Client: The target is a retropepsin-like aspartic protease from Chryseobacterium, possibly just one domain of it.

Target sequence: MKLKYLFVLLFFSIFTDAQNSFELEDTEKTVIPFKLIANLIFVPVNINGADLTFMLDTGVAETSIFSLENQELTLPNVEKIKFSGLGGTASIDGFRSDNNVARIGKNFINRSATLYIITEQDFNISSHVGIPVNGIIGYHFFKNHPIVIDYYNRKITVYHHEDIFRKKLKGLKRLTSQLKKTNLICLPMWK

Starting minibinder: DIVLSASMINLLLDIAEIRIEEVKEQIAAAKADGSEEAKKEIKKAEKKLPRLYKLQARLEEMANN

The two are predicted to dock like this:
Amino acid sequence: MKLKYLFVLLFFSIFTDAQNSFELEDTEKTVIPFKLIANLIFVPVNINGADLTFMLDTGVAETSIFSLENQELTLPNVEKIKFSGLGGTASIDGFRSDNNVARIGKNFINRSATLYIITEQDFNISSHVGIPVNGIIGYHFFKNHPIVIDYYNRKITVYHHEDIFRKKLKGLKRLTSQLKKTNLICLPMWK
Amino acid sequence: DIVLSASMINLLLDIAEIRIEEVKEQIAAAKADGSEEAKKEIKKAEKKLPRLYKLQARLEEMANN
Repeated sequence: MKLKYLFVLLFFSIFTDAQNSFELEDTEKTVIPFKLIANLIFVPVNINGADLTFMLDTGVAETSIFSLENQELTLPNVEKIKFSGLGGTASIDGFRSDNNVARIGKNFINRSATLYIITEQDFNISSHVGIPVNGIIGYHFFKNHPIVIDYYNRKITVYHHEDIFRKKLKGLKRLTSQLKKTNLICLPMWK
Repeated sequence: DIVLSASMINLLLDIAEIRIEEVKEQIAAAKADGSEEAKKEIKKAEKKLPRLYKLQARLEEMANN
């Protein structure tokens, strides 16, 4: 009897971790401050205990690291891979690392993150941006949660549940009708 | 092998272009300086620029552009 309940709890944990996505723990919403430089969003992310900075790009799915020179980063489950496109035969070398712990602030955590490491030094853009930039974080950042990006206040709000997001969105529509210019971006929930 | 999305390849192309422009600006600034240290920087940058163009061409091939 007791062993049966433990087995069921393990199944729930496995399903959650297999999604490779951030989850909001112990709260209904959280606010994540970001830096806005040249219309690009830069988010602090702790990976396996290392404090890194990632550019947020909603057009890419995967989290990729370009530069580790200024950071000590421990990567579990590392596999050497080649990156290719759909066309041509060219490729670039890199690594895949699985089961990383990525944390944004206190409550927004991906406990089974897959990271791609692109080791080409020429992709380092930190000097151009004026801050350390370690890589790009993609849509796995918000896959399971509605989010609001507030460019004016430089904050991302992550909501745990759609009902909370819908209530906020209704209030936001009233505010938007009063404000001519809004830099708010609302992303759809994961289907 | 891992197949990168078109979005990721286009982002890497944008980054490569930024790096190329940075190196060009570095060369221009170092030529204006004229010091012996600047001459060394120009030599390093001039070796880097062809490598960046080769990387850009490789990424364009990956994108099938």

Consultant: All structures and effects discussed here come from computation, and none has been measured experimentally.

Client: The first round makes L12→V/I18→V/E61→L in the binder. What happens?

Consultant: That is expected to hurt, so the starting sequence remains the working design. Binder L12 rests against target F66, I118 and F123, I18 against target H128, and E61 against target A90. The variant cannot be placed reliably on the target. The shorter valines may leave gaps, but no single substitution can be blamed.

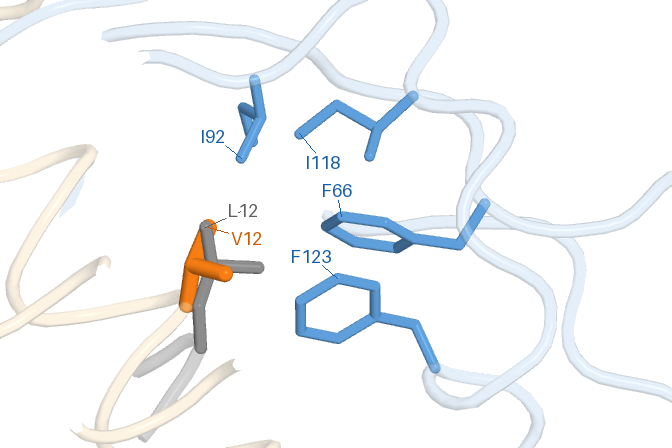
Binder L12→V beside target F66, I92, I118 and F123, with the old side chain gray, the new one orange and target residues blue. Only one of the repeated predictions is pictured each time, with dashes for its possible hydrogen bonds; the text follows the consensus of the predictions, so the two can differ.

Client: What about V3→N, in the binder's opening loop?

Consultant: It should make little difference and is not kept. Valine lies against target G85 and L86, whereas asparagine hydrogen-bonds to target S84. The polar contact may roughly repay the lost packing.

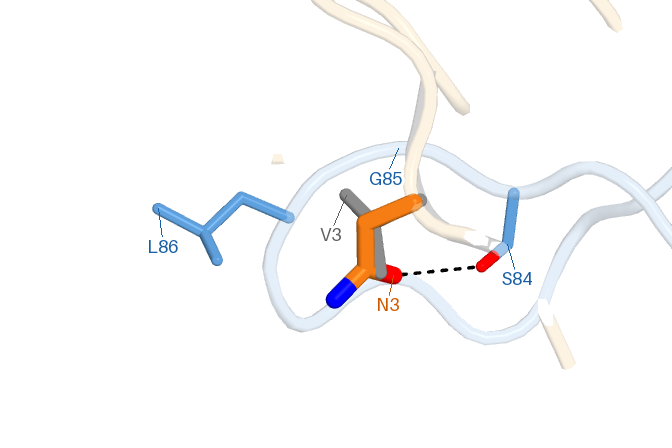
Binder V3→N with target S84, G85 and L86.

Client: And I18→L/L55→H/M62→N?

Consultant: These are expected to hurt, and are dropped. Originally, binder I18 touches target H128, L55 meets target E120 and F123, and M62 nestles among target S84, A90, S91 and I92. No dependable binding arrangement emerges afterward. Putting polar groups at two hydrophobic positions of the second helix is a plausible cause.

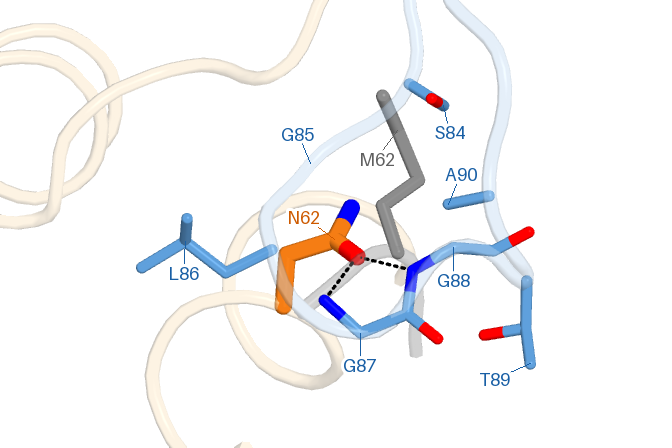
Binder M62→N alongside the target loop from S84 to A90.

Client: How does E22→T fare, on the first helix?

Consultant: The prediction is essentially unchanged, so E22 stays. The glutamate hydrogen-bonds to target S127 and H128, which the shorter threonine only grazes. Binder R58 gains a salt bridge to target E120, so either that compensates or the original bonds contribute little.

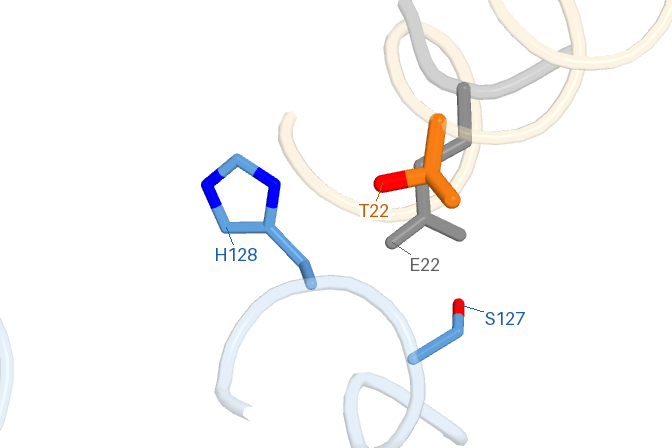
Binder E22→T near target S127 and H128.

Client: What does S7→G/I15→L do?

Consultant: This pair is expected to help, and enters the working design. Glycine gives up serine's hydrogen bond to the backbone of target G59. Leucine at binder position 15 retains target F123 and I125, though not F66 in this model. Nearby, binder L4 and S5 pick up packing and hydrogen bonds, respectively, with target E62. The opening loop may settle better, but this round cannot divide the credit.

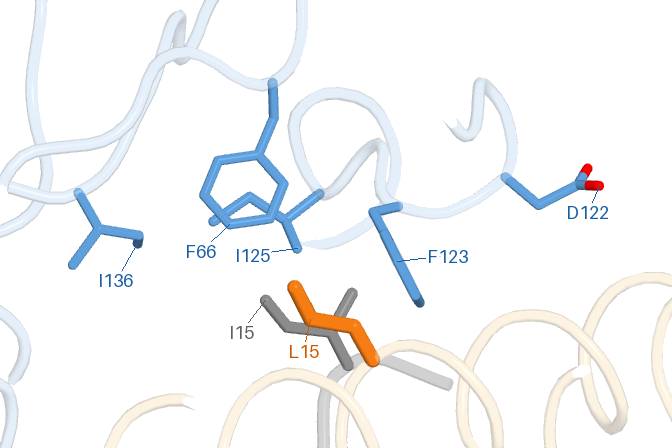
Binder I15→L among target F66, D122, F123, I125 and I136.

Client: What about L11→V alone?

Consultant: It too is expected to help, and is carried forward. Both side chains touch target I136, so the visible gains lie elsewhere: binder M8 reaches target S64 and I136, and binder I18 reaches target I125. A smaller hydrophobic residue may let the first helix seat more snugly, even though binder L12 loses target F66 and R51 loses its salt bridge to target E120.

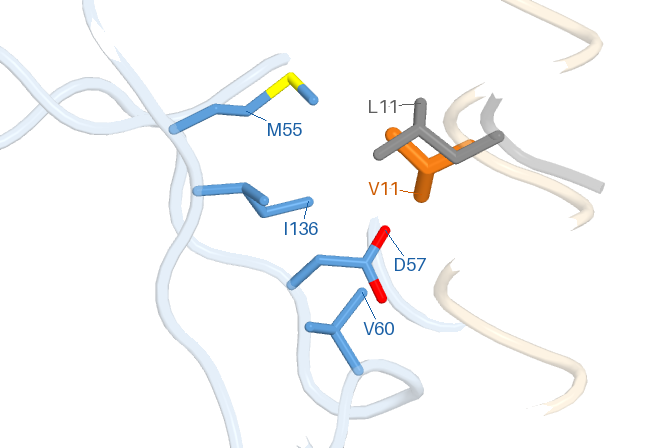
Binder L11→V with target M55, D57, V60 and I136.

Client: And M8→L/R19→N/E22→D, all on that helix?

Consultant: Together they are expected to help, and all three join the working design. Binder L8 keeps methionine's contacts with target E62 and S64 but lets go of V60 and I136. Arginine 19 bonded to the backbone of target D122 and N124; asparagine retains the N124 bond, adds one to target Q121 and leans on F123. Binder D22 still bonds to target H128, without S127. Shorter polar side chains may suit this stretch of the target, though their separate contributions are unknown.

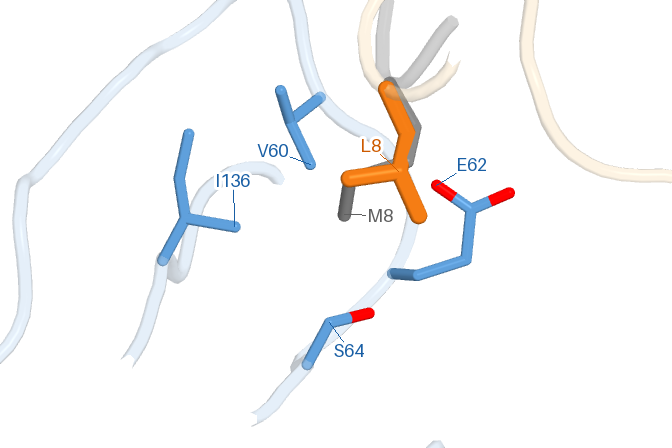
Binder M8→L beside target V60, E62, S64 and I136.

Client: On the second helix, what comes of R58→Q/E61→L/M62→K?

Consultant: This is expected to hurt badly, and is discarded. Binder R58 had a salt bridge to target E120 and a bond to the backbone of S91, and neutral glutamine makes neither. L61 loses glutamate's contact with target A90. K62 touches target G85 and bonds to the A90 backbone, but abandons methionine's packing against S84, S91 and I92. Losing a charge pair while putting a charge in a hydrophobic position could explain the damage.

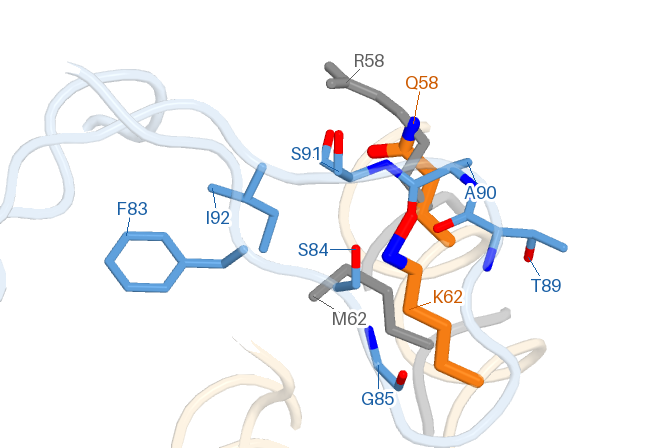
Binder M62→K/R58→Q near target S84, G85, A90, S91 and I92.

Client: What about D14→H/D22→E/M62→I?

Consultant: The combination is expected to hurt, so the working design stands. Neither residue at binder position 14 engages the target steadily. E22 bonds to target S127 instead of H128, and I62 keeps most of methionine's neighbours but misses target G85. Binder N19 also loses its bond to target Q121. Several small losses may add up.

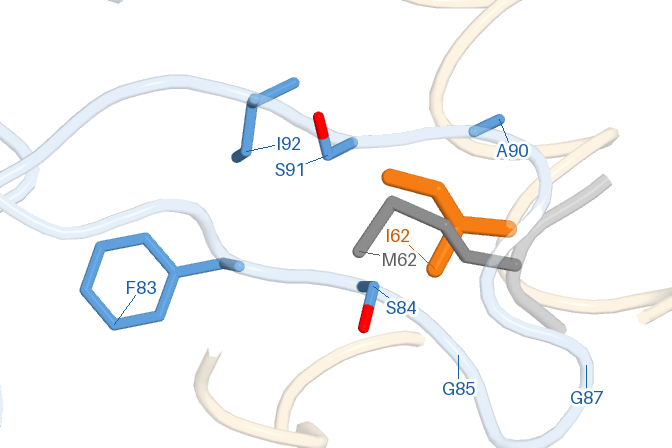
Binder M62→I with target S84, G85, A90, S91 and I92.

Client: How about I2→E/D14→F?

Consultant: These are expected to hurt and are set aside. Binder E2 preserves isoleucine's packing on target I81, F83 and Y116 and its backbone bonds to K82 and S84, adding a salt bridge to target R96. Binder F14 newly touches target L40. Those local gains don't explain the result, though binder L8 loses target S64, and N19 and L52 both lose target Q121.

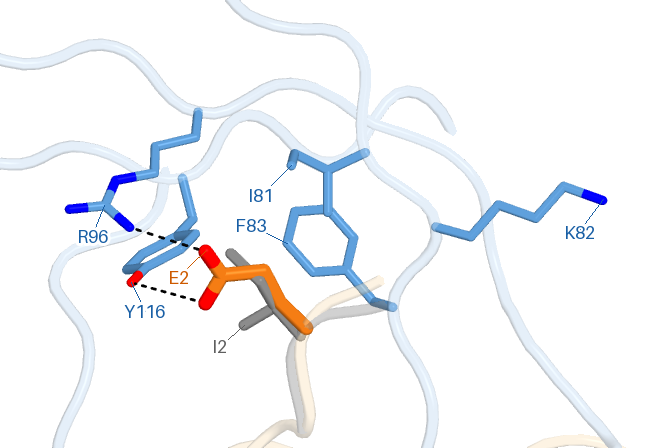
Binder I2→E among target I81, K82, F83, R96 and Y116.

Client: And I2→T by itself?

Consultant: No real change is expected, and I2 stays. Threonine loses target I81 but still touches F83 and Y116, with the backbone bonds to K82 and S84 intact. That strand-like pairing probably matters more than the precise side chain.

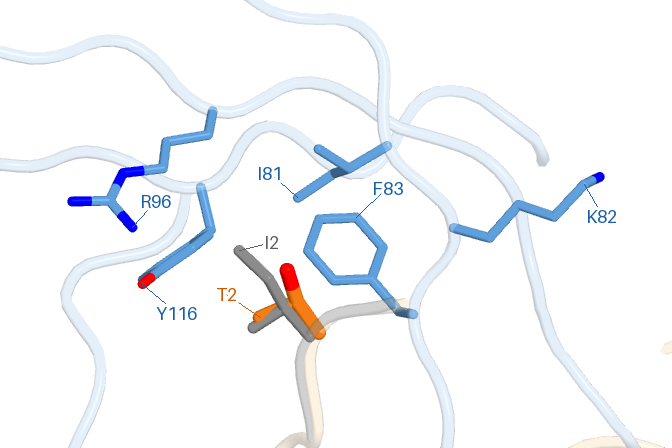
Binder I2→T beside target I81, K82, F83, R96 and Y116.

Client: What happens with G7→S/R51→K?

Consultant: The pair looks neutral and is not adopted. Binder S7 restores the bond to the backbone of target G59 and touches V60. Binder R51 only brushed target E120 and Q121, and lysine has no lasting contact. Since serine returns without evident cost, L15 may have mattered more than G7 in their shared round.

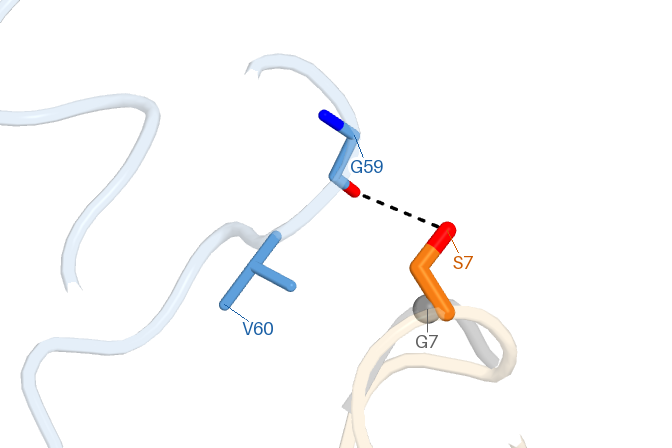
Binder G7→S next to target G59 and V60.

Client: What about L4→I/L15→V?

Consultant: That is expected to hurt, so both leucines remain. Binder I4 keeps target F83 and the backbone bond to S84, and adds E62. In the working design, L15 now reaches target F66, F123 and I125; valine exchanges F66 for N124. Binder N19, L52 and L55 all lose target Q121. Valine may fill this hydrophobic patch less well, but its effect is not isolated.

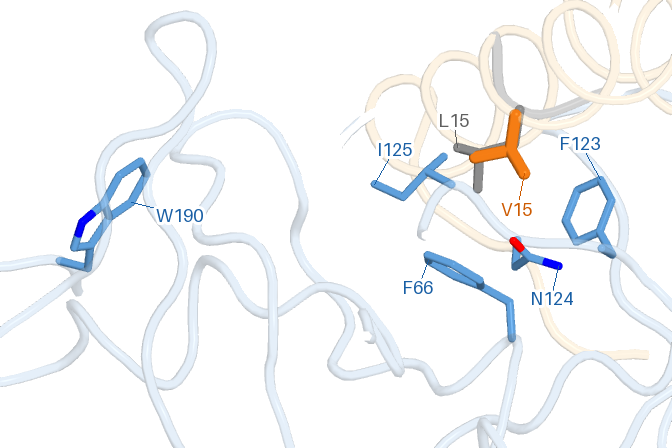
Binder L15→V with target F66, F123, N124 and I125.

Client: And D14→F/L15→I?

Consultant: This is also expected to hurt, and is left out. Binder F14 merely skims target I125, where aspartate made no steady contact. I15 keeps leucine's partners and adds target N124, yet binder N19 and D22 lose their bonds to target Q121 and H128. Branching close to the backbone, shared by isoleucine and valine, might shift the helix. However, F14 featured in another unfavorable round and could be responsible.

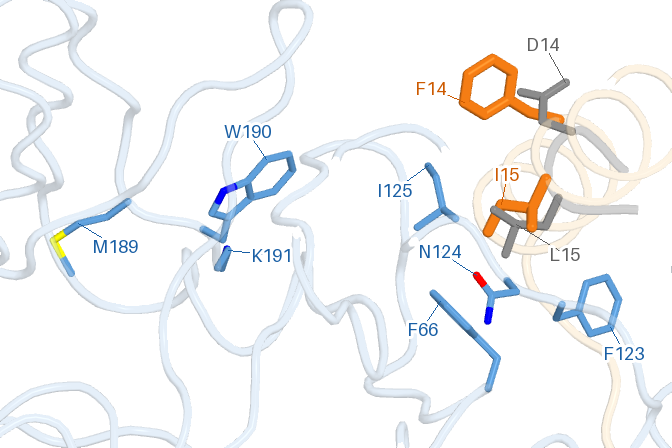
Binder L15→I/D14→F near target F66, F123, N124 and I125.

Client: What does L8→V/D14→W/I18→K give?

Consultant: The expected effect is about even, so none is kept. Binder V8 retains target E62 and swaps S64 for V60. W14 reaches target L40, M55 and I125, which aspartate did not. K18 preserves isoleucine's packing on target I125 and H128, presumably through its long carbon stem, and its backbone bonds to H128. The contacts don't reveal why these additions bring no net gain.

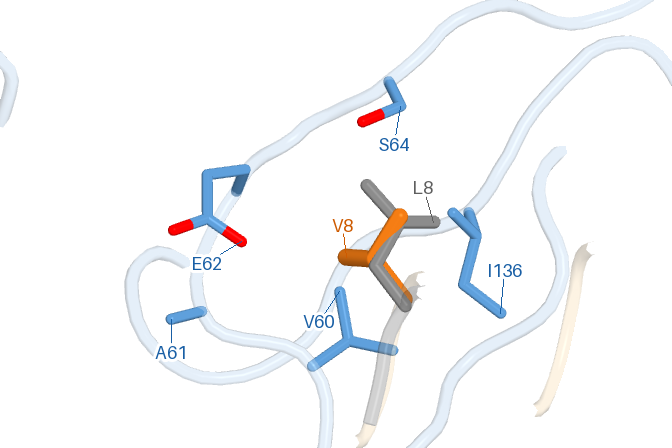
Binder L8→V among target V60, A61, E62, S64 and I136.

Client: And A16→S/R51→K?

Consultant: They are expected to hurt, leaving the working design as it is. Alanine and serine at binder position 16 both scarcely reach target F123, and K51 gives up arginine's faint contacts. Binder N19 loses its bonds to target Q121 and N124. Because K51 was tolerated in an earlier pair, suspicion falls on serine, which is generally less comfortable in a helix than alanine.

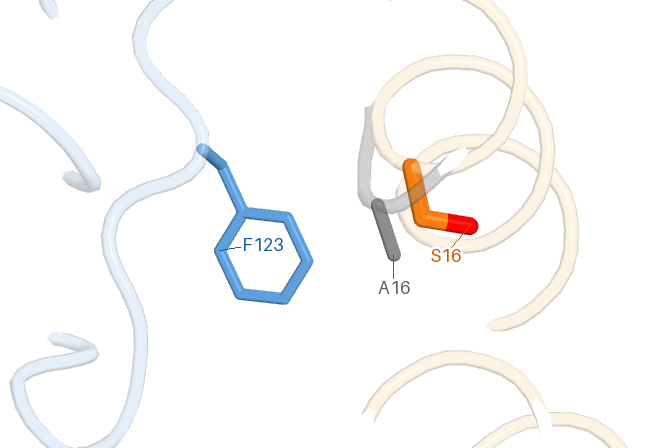
Binder A16→S beside target F123.

Client: Which design comes out best overall?

Consultant: The one carrying S7→G/M8→L/L11→V/I15→L/R19→N/E22→D. It is predicted to bind far better than the starting design, with a confidently modelled interface.

Final sequence: DIVLSAGLINVLLDLAEINIEDVKEQIAAAKADGSEEAKKEIKKAEKKLPRLYKLQARLEEMANN

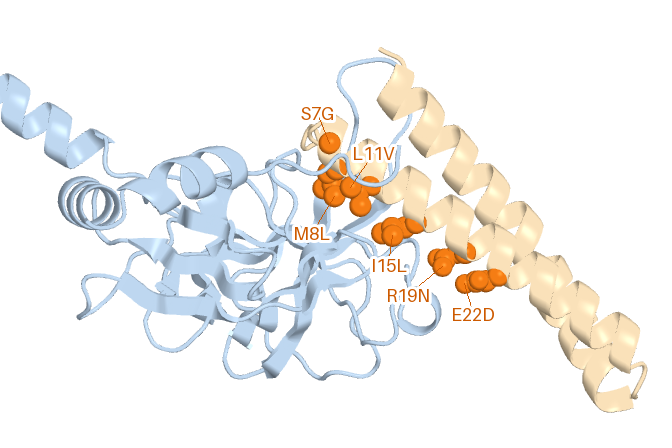
The whole final complex, with the target pale blue, the binder pale orange and side chains that differ from the start as orange spheres.

Client: So what does this target want from a binder?

Consultant: The predictions favor an opening loop whose backbone, at binder positions 2 and 4, pairs with target K82 and S84, while S5 bonds to target E62. Positions 2 and 3 tolerate the neutral polar residues threonine and asparagine, respectively.

On the first helix, they favor moderately sized hydrophobic side chains: L8 by target E62 and S64, the smaller V11 against I136, and L12 and L15 on the patch formed by target F66, I118, F123 and I125. Binder position 18 supplies packing against target I125 and H128. Short polar residues, N19 and D22, suit target Q121, N124 and H128, although the bonds at position 22 may be dispensable.

On the second helix, they favor hydrophobic L55 and L59 against target F123 and I92, positively charged R58 opposite target E120, and flexible, nonpolar M62 among target S84, G85, A90, S91 and I92.

They lean against shrinking binder L12 or L15, removing R58's charge, and placing polar residues at 16, 55 or 62, while rounds adding bulk at 14 bring no predicted benefit. These warnings all come from combined substitutions, so each remains tentative for any one position.